# Tuning a nanobody against an Anaplasma DUF3168 protein

The target is a DUF3168 domain-containing protein from Anaplasma, or possibly one domain of it.

Target sequence: MSIADLYALALERLRSDHNVRNLVSSVYEQAPTVASVPYANLHIRNSEDITTFDRAACKVHMTCYIFSYSIIETIEIIKHAKNVLQRLLQELELTFIGRGYRVVQKGETFQSALSFEVLIDDSPKIRE

The site is mostly helical. It combines a hydrophobic patch (Ala8, Leu9, Leu88, Leu92) with acidic residues (Asp5, Glu12, Glu91) and a polar, partly basic stretch (Arg13, Arg15, Ser16, His18, Arg21).

Starting nanobody: EVQLVESGGGLVQAGGSLRLSCVASGITIGSNLMAWYRQPPGNERDWVATILGDIILYADSVKGRFTVSRDNAKNTLYLQMNSLEPEDTATYYCWDSSNKIWGQGTLVTVSS

Computed backbone of the complex, before any changes:
Amino acid sequence: MSIADLYALALERLRSDHNVRNLVSSVYEQAPTVASVPYANLHIRNSEDITTFDRAACKVHMTCYIFSYSIIETIEIIKHAKNVLQRLLQELELTFIGRGYRVVQKGETFQSALSFEVLIDDSPKIRE
Amino acid sequence: EVQLVESGGGLVQAGGSLRLSCVASGITIGSNLMAWYRQPPGNERDWVATILGDIILYADSVKGRFTVSRDNAKNTLYLQMNSLEPEDTATYYCWDSSNKIWGQGTLVTVSS
């Protein structure tokens, strides 16, 4: 499975989940300038080649950014997004490595980042 | 130009089966991320299943009863629905994530 496949499946799963859909206006690849708060973005932060001489593998660092007017709402969105992504990776038989979240207040909005890593084995392809 | 057309809906008794088709035109669906959704009467659209290449994922409510398949020669996505329950009553939609288009839907009614 490629990094592009993982991203597409994660994005679609977040968009389809009832709990996430009830809390955010949308889950974006690239949020428009006038996105309705609350909303989320899903980003690939980086990938690390962890290939050994006998096995191709990479570690993909992903972040789900969440924008909200309420800290309680932010925490609920994070909880549901994490549960969705954990379930997806379990179904794909991939390892989910949670890296926690942090929240920053900018003006009246809370910007949060839910970070996680995924191990992709057997010759992953990076999609530009 | 690009469209998805669902068919195969109808009235069926509980425990019965139906097979839905989604025929694509103007695109080749072989590698696209595609999905089935359903909208029960008076409710919001629910996710049913997703296919991307050989990867197929199901909602818990349909797992083991519904099967998604793709026929690239016919440019068609299928949903085989077995052991139907009244709760499966909905309009079923085909979704192509790559082209961001919906089909028009096909109504499935499951009577008790």

Numbering is sequential along each chain and follows no antibody scheme. In the starting model, binder Leu33 in the CDR1 loop and Leu52 and Ile55 in CDR2 gather around target Leu9, while framework residues meet the polar stretch. All structures and outcomes here are computed predictions, and none is measured in a lab.

## 1. Leu33 and Ile55

The binder takes arginine in place of Leu33 and threonine in place of Ile55. This variant scores far below the starting design.

Leu33 normally rests against target Ala8, Leu9 and Glu12, and Ile55 against Met1 and Leu9. The variant has no reliable predicted placement. Making both side chains more polar may leave the hydrophobic patch poorly covered, but this pair cannot separate their effects.

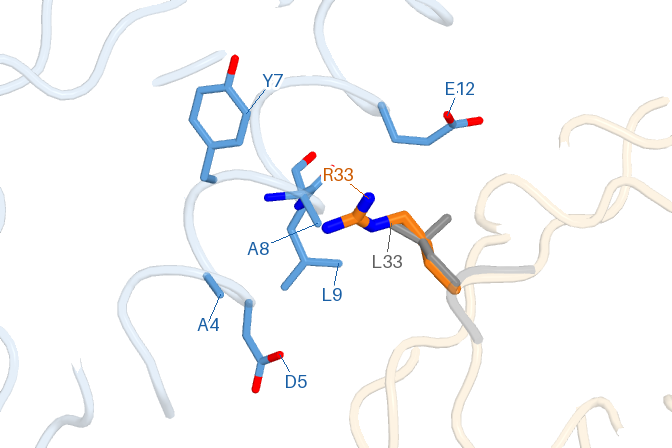
Arginine (orange) in place of Leu33 (gray), overlaid on the earlier pose, with target residues including Ala8, Leu9 and Glu12 in blue. Each close-up shows one of several predicted models, with close polar atoms joined by dashes; some don't hold up in repeat predictions, and the text doesn't count them.

## 2. Ala35

With valine in place of Ala35 in CDR1, computed binding goes up, and this variant becomes the current lead.

Alanine only grazes target Glu12, whereas valine sits against it. Even glutamate has a nonpolar stem, and valine's extra methyl groups probably fill spare room beside it.

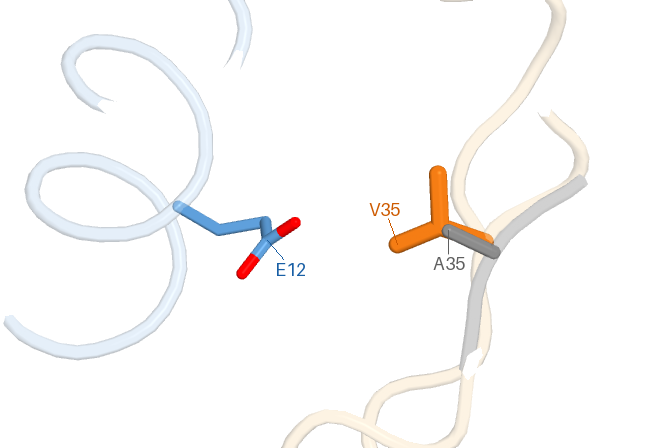
Valine in place of Ala35, beside target Glu12.

## 3. Thr50 and Ile55

CDR2 receives leucine in place of Thr50 and phenylalanine in place of Ile55. The modelled interface deteriorates sharply.

In the current lead, Thr50 brushes target Leu9, and Ile55 lies against Met1 and Leu9. The variant's position on the target is uncertain. Both replacements are larger, so either could crowd the space around Leu9.

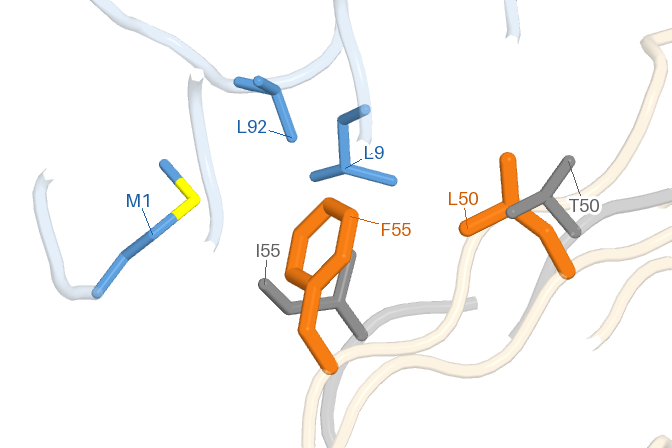
Leucine in place of Thr50 and phenylalanine in place of Ile55, with target Met1, Leu9 and Leu92.

## 4. Leu57

Tyrosine in place of Leu57, in CDR2, scores far below the current lead.

Leu57 makes a hydrophobic contact with target Leu92, and with tyrosine no dependable complex emerges. A rigid ring tipped with a hydroxyl may fit poorly where a compact aliphatic side chain sits well.

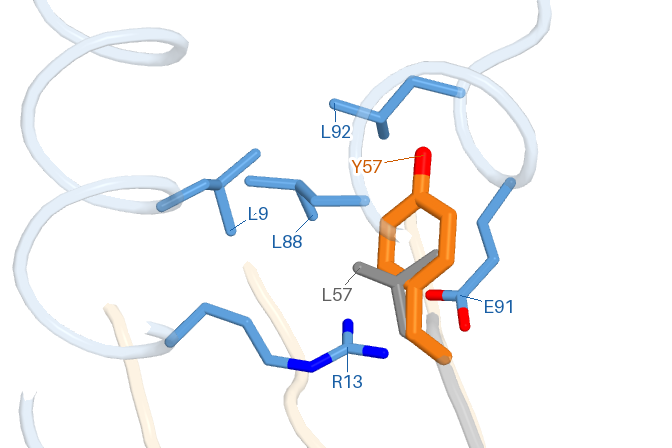
Tyrosine in place of Leu57, with target Leu88, Glu91 and Leu92.

## 5. Asp54 and Ile55

This variant has lysine in place of Asp54 and threonine in place of Ile55, both in CDR2. The modelled interface improves, and both changes are kept.

The contacts do not explain the gain. Position 54 has no consistent target partner before or after, and Thr55 only skims target Met1, Leu9 and Leu92. Binder Asp60 also ends up near target Glu91, a potentially repulsive pairing. Since Thr55 is tolerated here, Arg33 becomes the likelier cause of the loss in variant 1.

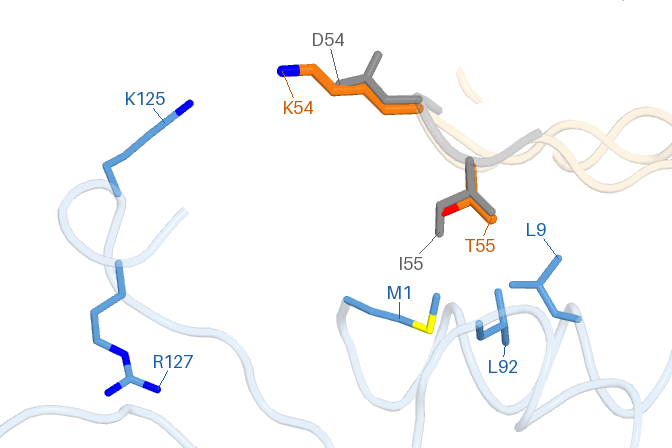
Lysine in place of Asp54 and threonine in place of Ile55, with target Met1, Leu9, Leu92, Lys125 and Arg127.

## 6. Thr50 and Gly53

Asparagine goes in place of both Thr50 and Gly53 in CDR2. The variant scores above the current lead and replaces it.

Glycine has no lasting target contact, but Asn53 hydrogen-bonds to target Asp5, as suits a neutral amide facing a carboxylate. Asn50 stays in light contact with target Leu9 and now brushes Arg13, while binder Asp60 is no longer close to target Glu91. The new hydrogen bond is a plausible contributor, although neither change is tested alone.

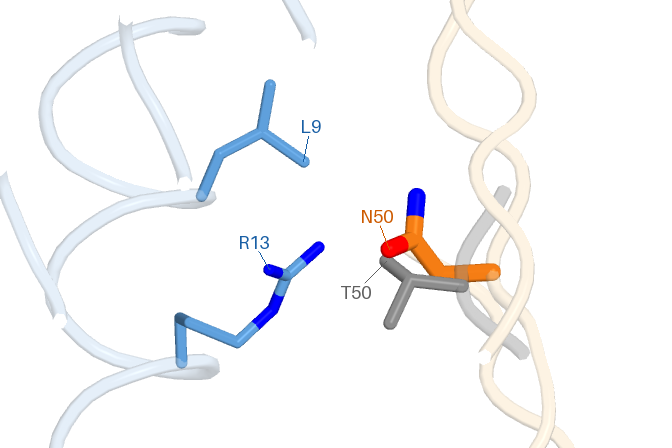
Asparagine in place of Thr50, with target Leu9 and Arg13.

## 7. Val35 and Leu52

With isoleucine in place of Val35 and phenylalanine in place of Leu52, computed binding goes down steeply.

In the current lead, Val35 presses against target Glu12, and Leu52 against Asp5 and Leu9. The variant cannot be placed with confidence. Both changes keep hydrophobic character while adding bulk, which suggests that one or both overfill the space along the helix.

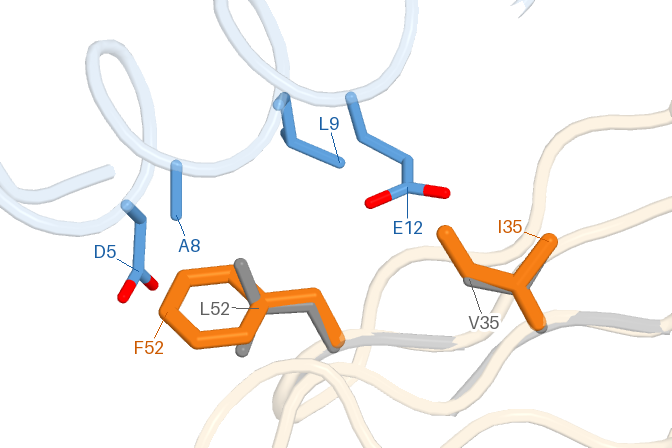
Isoleucine in place of Val35 and phenylalanine in place of Leu52, with target Asp5, Leu9 and Glu12.

## 8. Val35 and Leu52

Isoleucine in place of Val35 now comes with aspartate in place of Leu52. The pair scores far below the current lead.

No clear binding arrangement is predicted. Aspartate would remove hydrophobic cover from target Leu9 and put a negative charge near Asp5. However, Ile35 is shared with the previous variant and could account for both losses.

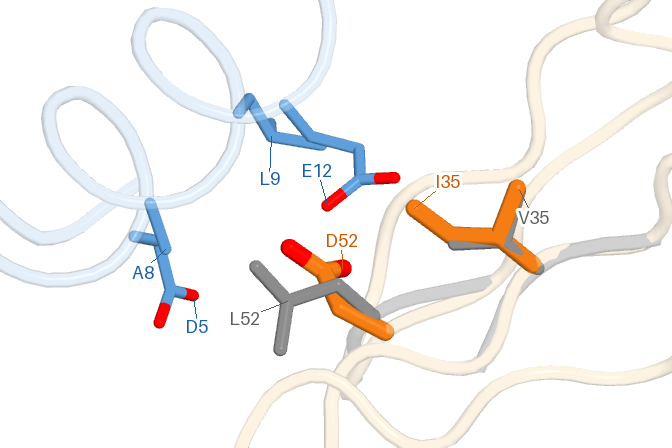
Isoleucine in place of Val35 and aspartate in place of Leu52, with target Asp5, Leu9 and Glu12.

## 9. Val35

Arginine in place of Val35 makes the modelled interface deteriorate severely.

Valine's contact with target Glu12 gives way to an unresolved complex. Arginine might seem a natural partner for glutamate, but it is probably too long for a space that valine fills.

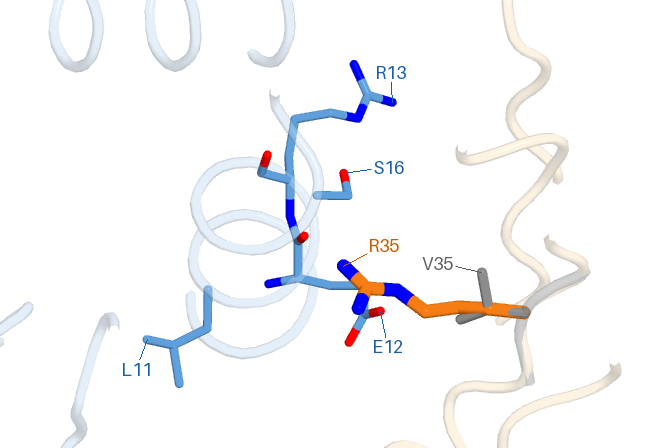
Arginine in place of Val35, with target Glu12, Arg13 and Ser16.

## 10. Asn50 and Ser97

The changes are aspartate in place of Asn50 and, in CDR3, methionine in place of Ser97. Computed binding goes down sharply.

Asn50 lightly touches target Leu9 and Arg13, while Ser97 hydrogen-bonds to Glu12. The variant's contacts cannot be read reliably. Methionine lacks serine's hydroxyl, and aspartate brings a charge near the hydrophobic patch, so either could be responsible.

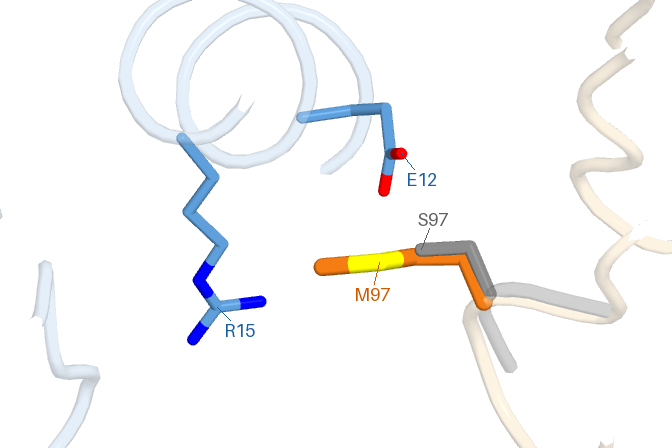
Methionine in place of Ser97, with target Glu12 and Arg15.

## 11. Leu57

With phenylalanine in place of Leu57, the variant scores far below the current lead.

Replacing the leucine that meets target Leu92 again leaves the placement uncertain. Phenylalanine has no hydroxyl, so the ring's size or shape is the simpler explanation for both aromatic results.

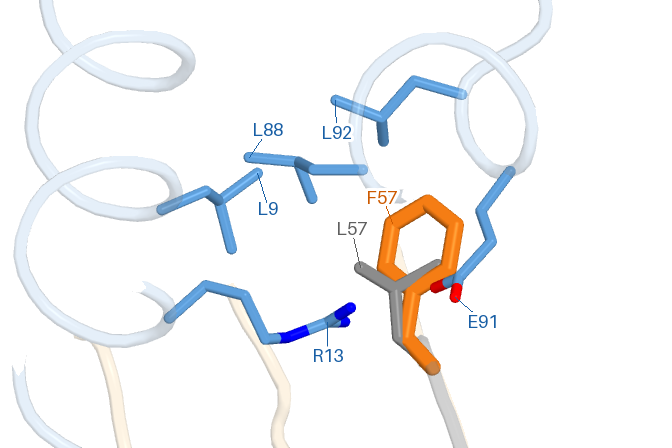
Phenylalanine in place of Leu57, with target Leu88, Glu91 and Leu92.

## 12. Leu57 and Ser97

The binder takes lysine in place of Leu57 and arginine in place of Ser97. The modelled interface deteriorates greatly.

Long, charged side chains replace both the hydrophobic partner of target Leu92 and a small hydrogen-bond partner of Glu12. No convincing complex results, and the two effects cannot be separated here.

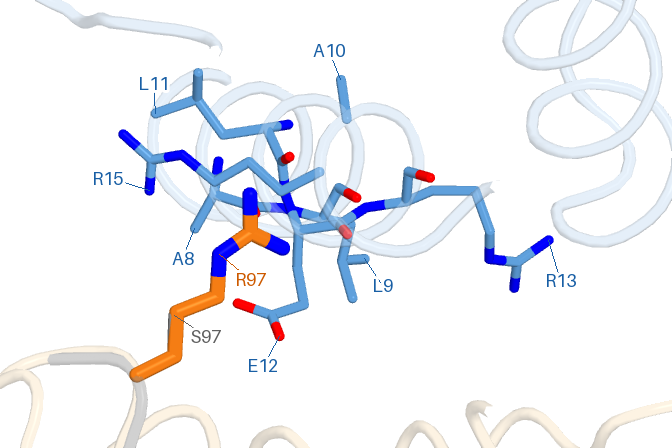
Arginine in place of Ser97, with target Ala8, Glu12 and Arg15.

## 13. Leu57

Arginine in place of Leu57 sends computed binding far down.

Target Glu91 is nearby and could in principle offer a salt bridge, yet the variant finds no settled position. Leucine's compact, nonpolar fit against target Leu92 appears to matter more than that opportunity.

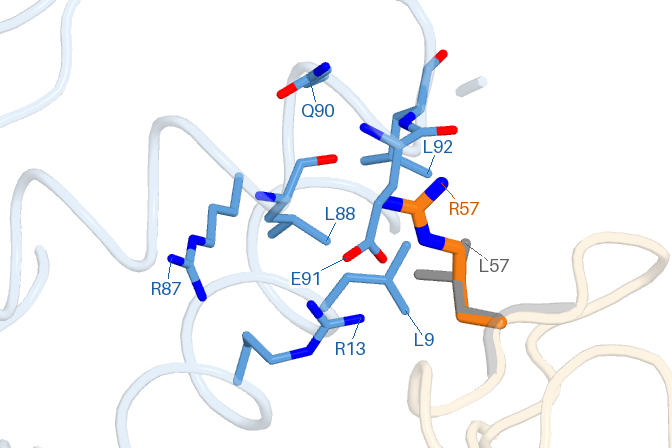
Arginine in place of Leu57, with target Arg87, Glu91 and Leu92.

## 14. Val35

Alanine in place of Val35 restores the starting residue and scores below the current lead.

Close packing against target Glu12 shrinks to a glancing touch. This mirrors variant 2 and shows that the predictions still favor valine after the CDR2 changes.

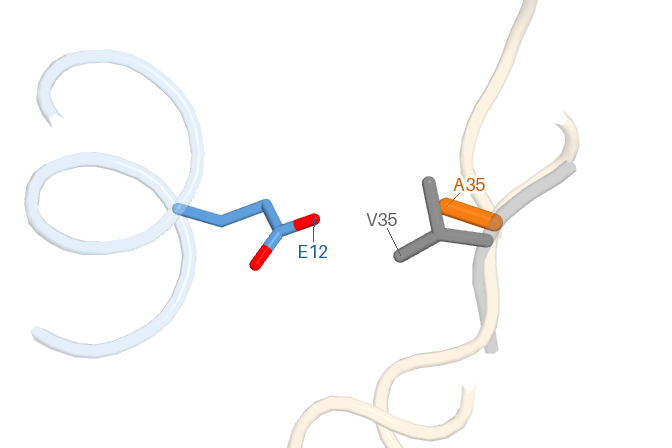
Alanine in place of Val35, beside target Glu12.

## 15. Leu33

With proline in place of Leu33, the modelled interface deteriorates drastically.

Leucine spans target Ala8, Leu9 and Glu12, whereas the proline variant has no trustworthy placement. Proline has less reach and may also distort the CDR1 backbone. Like variant 1, this points to a need for leucine's hydrophobic coverage.

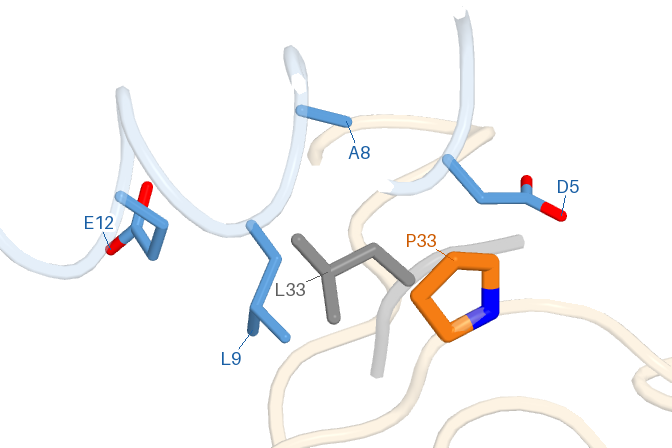
Proline in place of Leu33, with target Ala8, Leu9 and Glu12.

## 16. Leu57

Lysine in place of Leu57, this time alone, scores far below the current lead.

The complex is again poorly defined, so this change suffices for a large loss without the Arg97 of variant 12. Rings and long cations fare alike here, probably because neither reproduces leucine's fit against target Leu92.

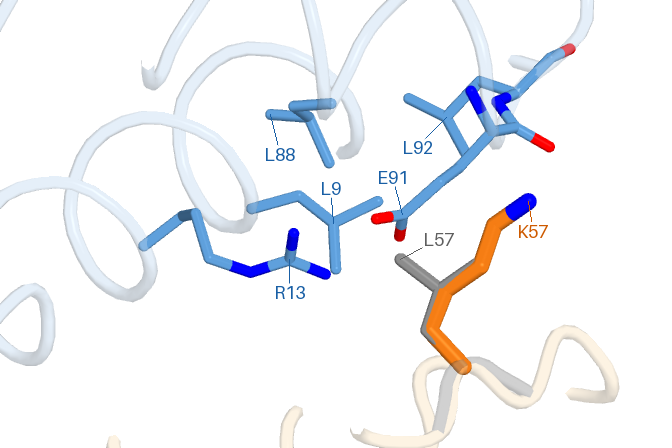
Lysine in place of Leu57, with target Leu88, Glu91 and Leu92.

## 17. Asn53

With aspartate in place of Asn53, computed binding goes down by a wide margin.

The hydrogen bond to target Asp5 disappears, and Asp53 finds no stable partner. The two side chains are similar in size, so the likely cause is chemical: aspartate lacks the amide donor and would repel Asp5.

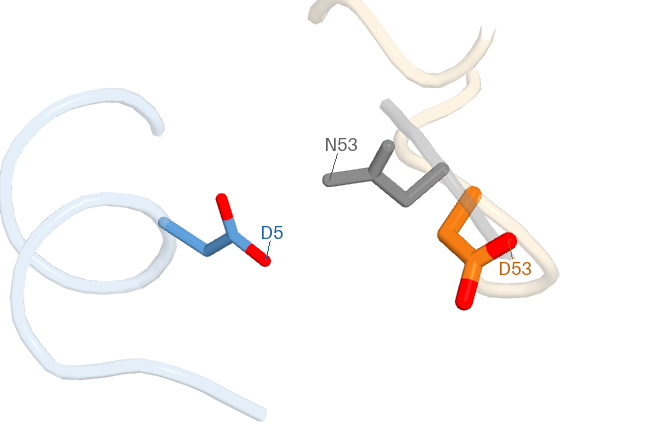
Aspartate in place of Asn53, with target Asp5.

## The resulting design

The best design is variant 6. It carries valine in place of Ala35, asparagine in place of both Thr50 and Gly53, lysine in place of Asp54 and threonine in place of Ile55. It scores far above the start, and its predicted interface is moderately confident.

Final sequence: EVQLVESGGGLVQAGGSLRLSCVASGITIGSNLMVWYRQPPGNERDWVANILNKTILYADSVKGRFTVSRDNAKNTLYLQMNSLEPEDTATYYCWDSSNKIWGQGTLVTVSS

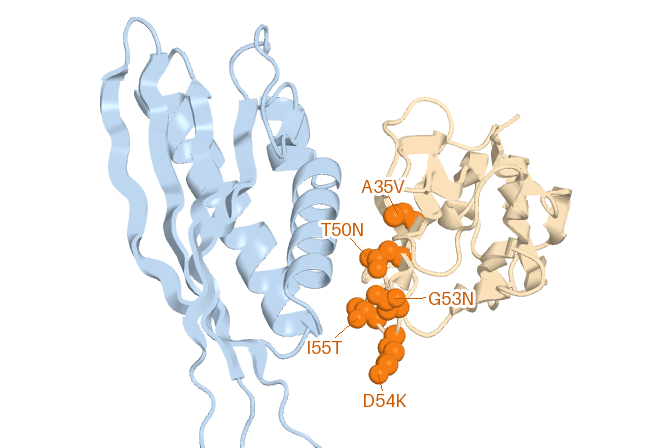
The final complex, with the target pale blue, the binder pale orange and side chains that differ from the start as orange spheres.

## What this target wants from a binder

The predictions favor leucines over the hydrophobic patch: binder Leu33 against target Ala8 and Leu9, and Leu57 against Leu92. Binder Leu52 also covers Leu9, though it is never changed alone.

At the target's acidic residues, they favor compact, neutral partners. Binder Val35 fits against Glu12, which also forms hydrogen bonds with binder Tyr37, Trp95 and Ser97, while binder Asn53 offers an amide to Asp5.

The binder's framework holds the polar stretch: Trp47 lies against target Arg13 and Ser16, Glu44 and Asp46 meet His18, and Arg45 makes a backbone hydrogen bond with Arg21. These positions are untested, as is binder Lys100, which sits near the like charge of target Arg15.

The predictions disfavor proline at binder position 33, alanine or arginine at 35, aspartate at 53, and aromatic or positively charged side chains at 57. Overall, they favor close fit and neutral hydrogen bonds over long, positive side chains placed beside the target's acids.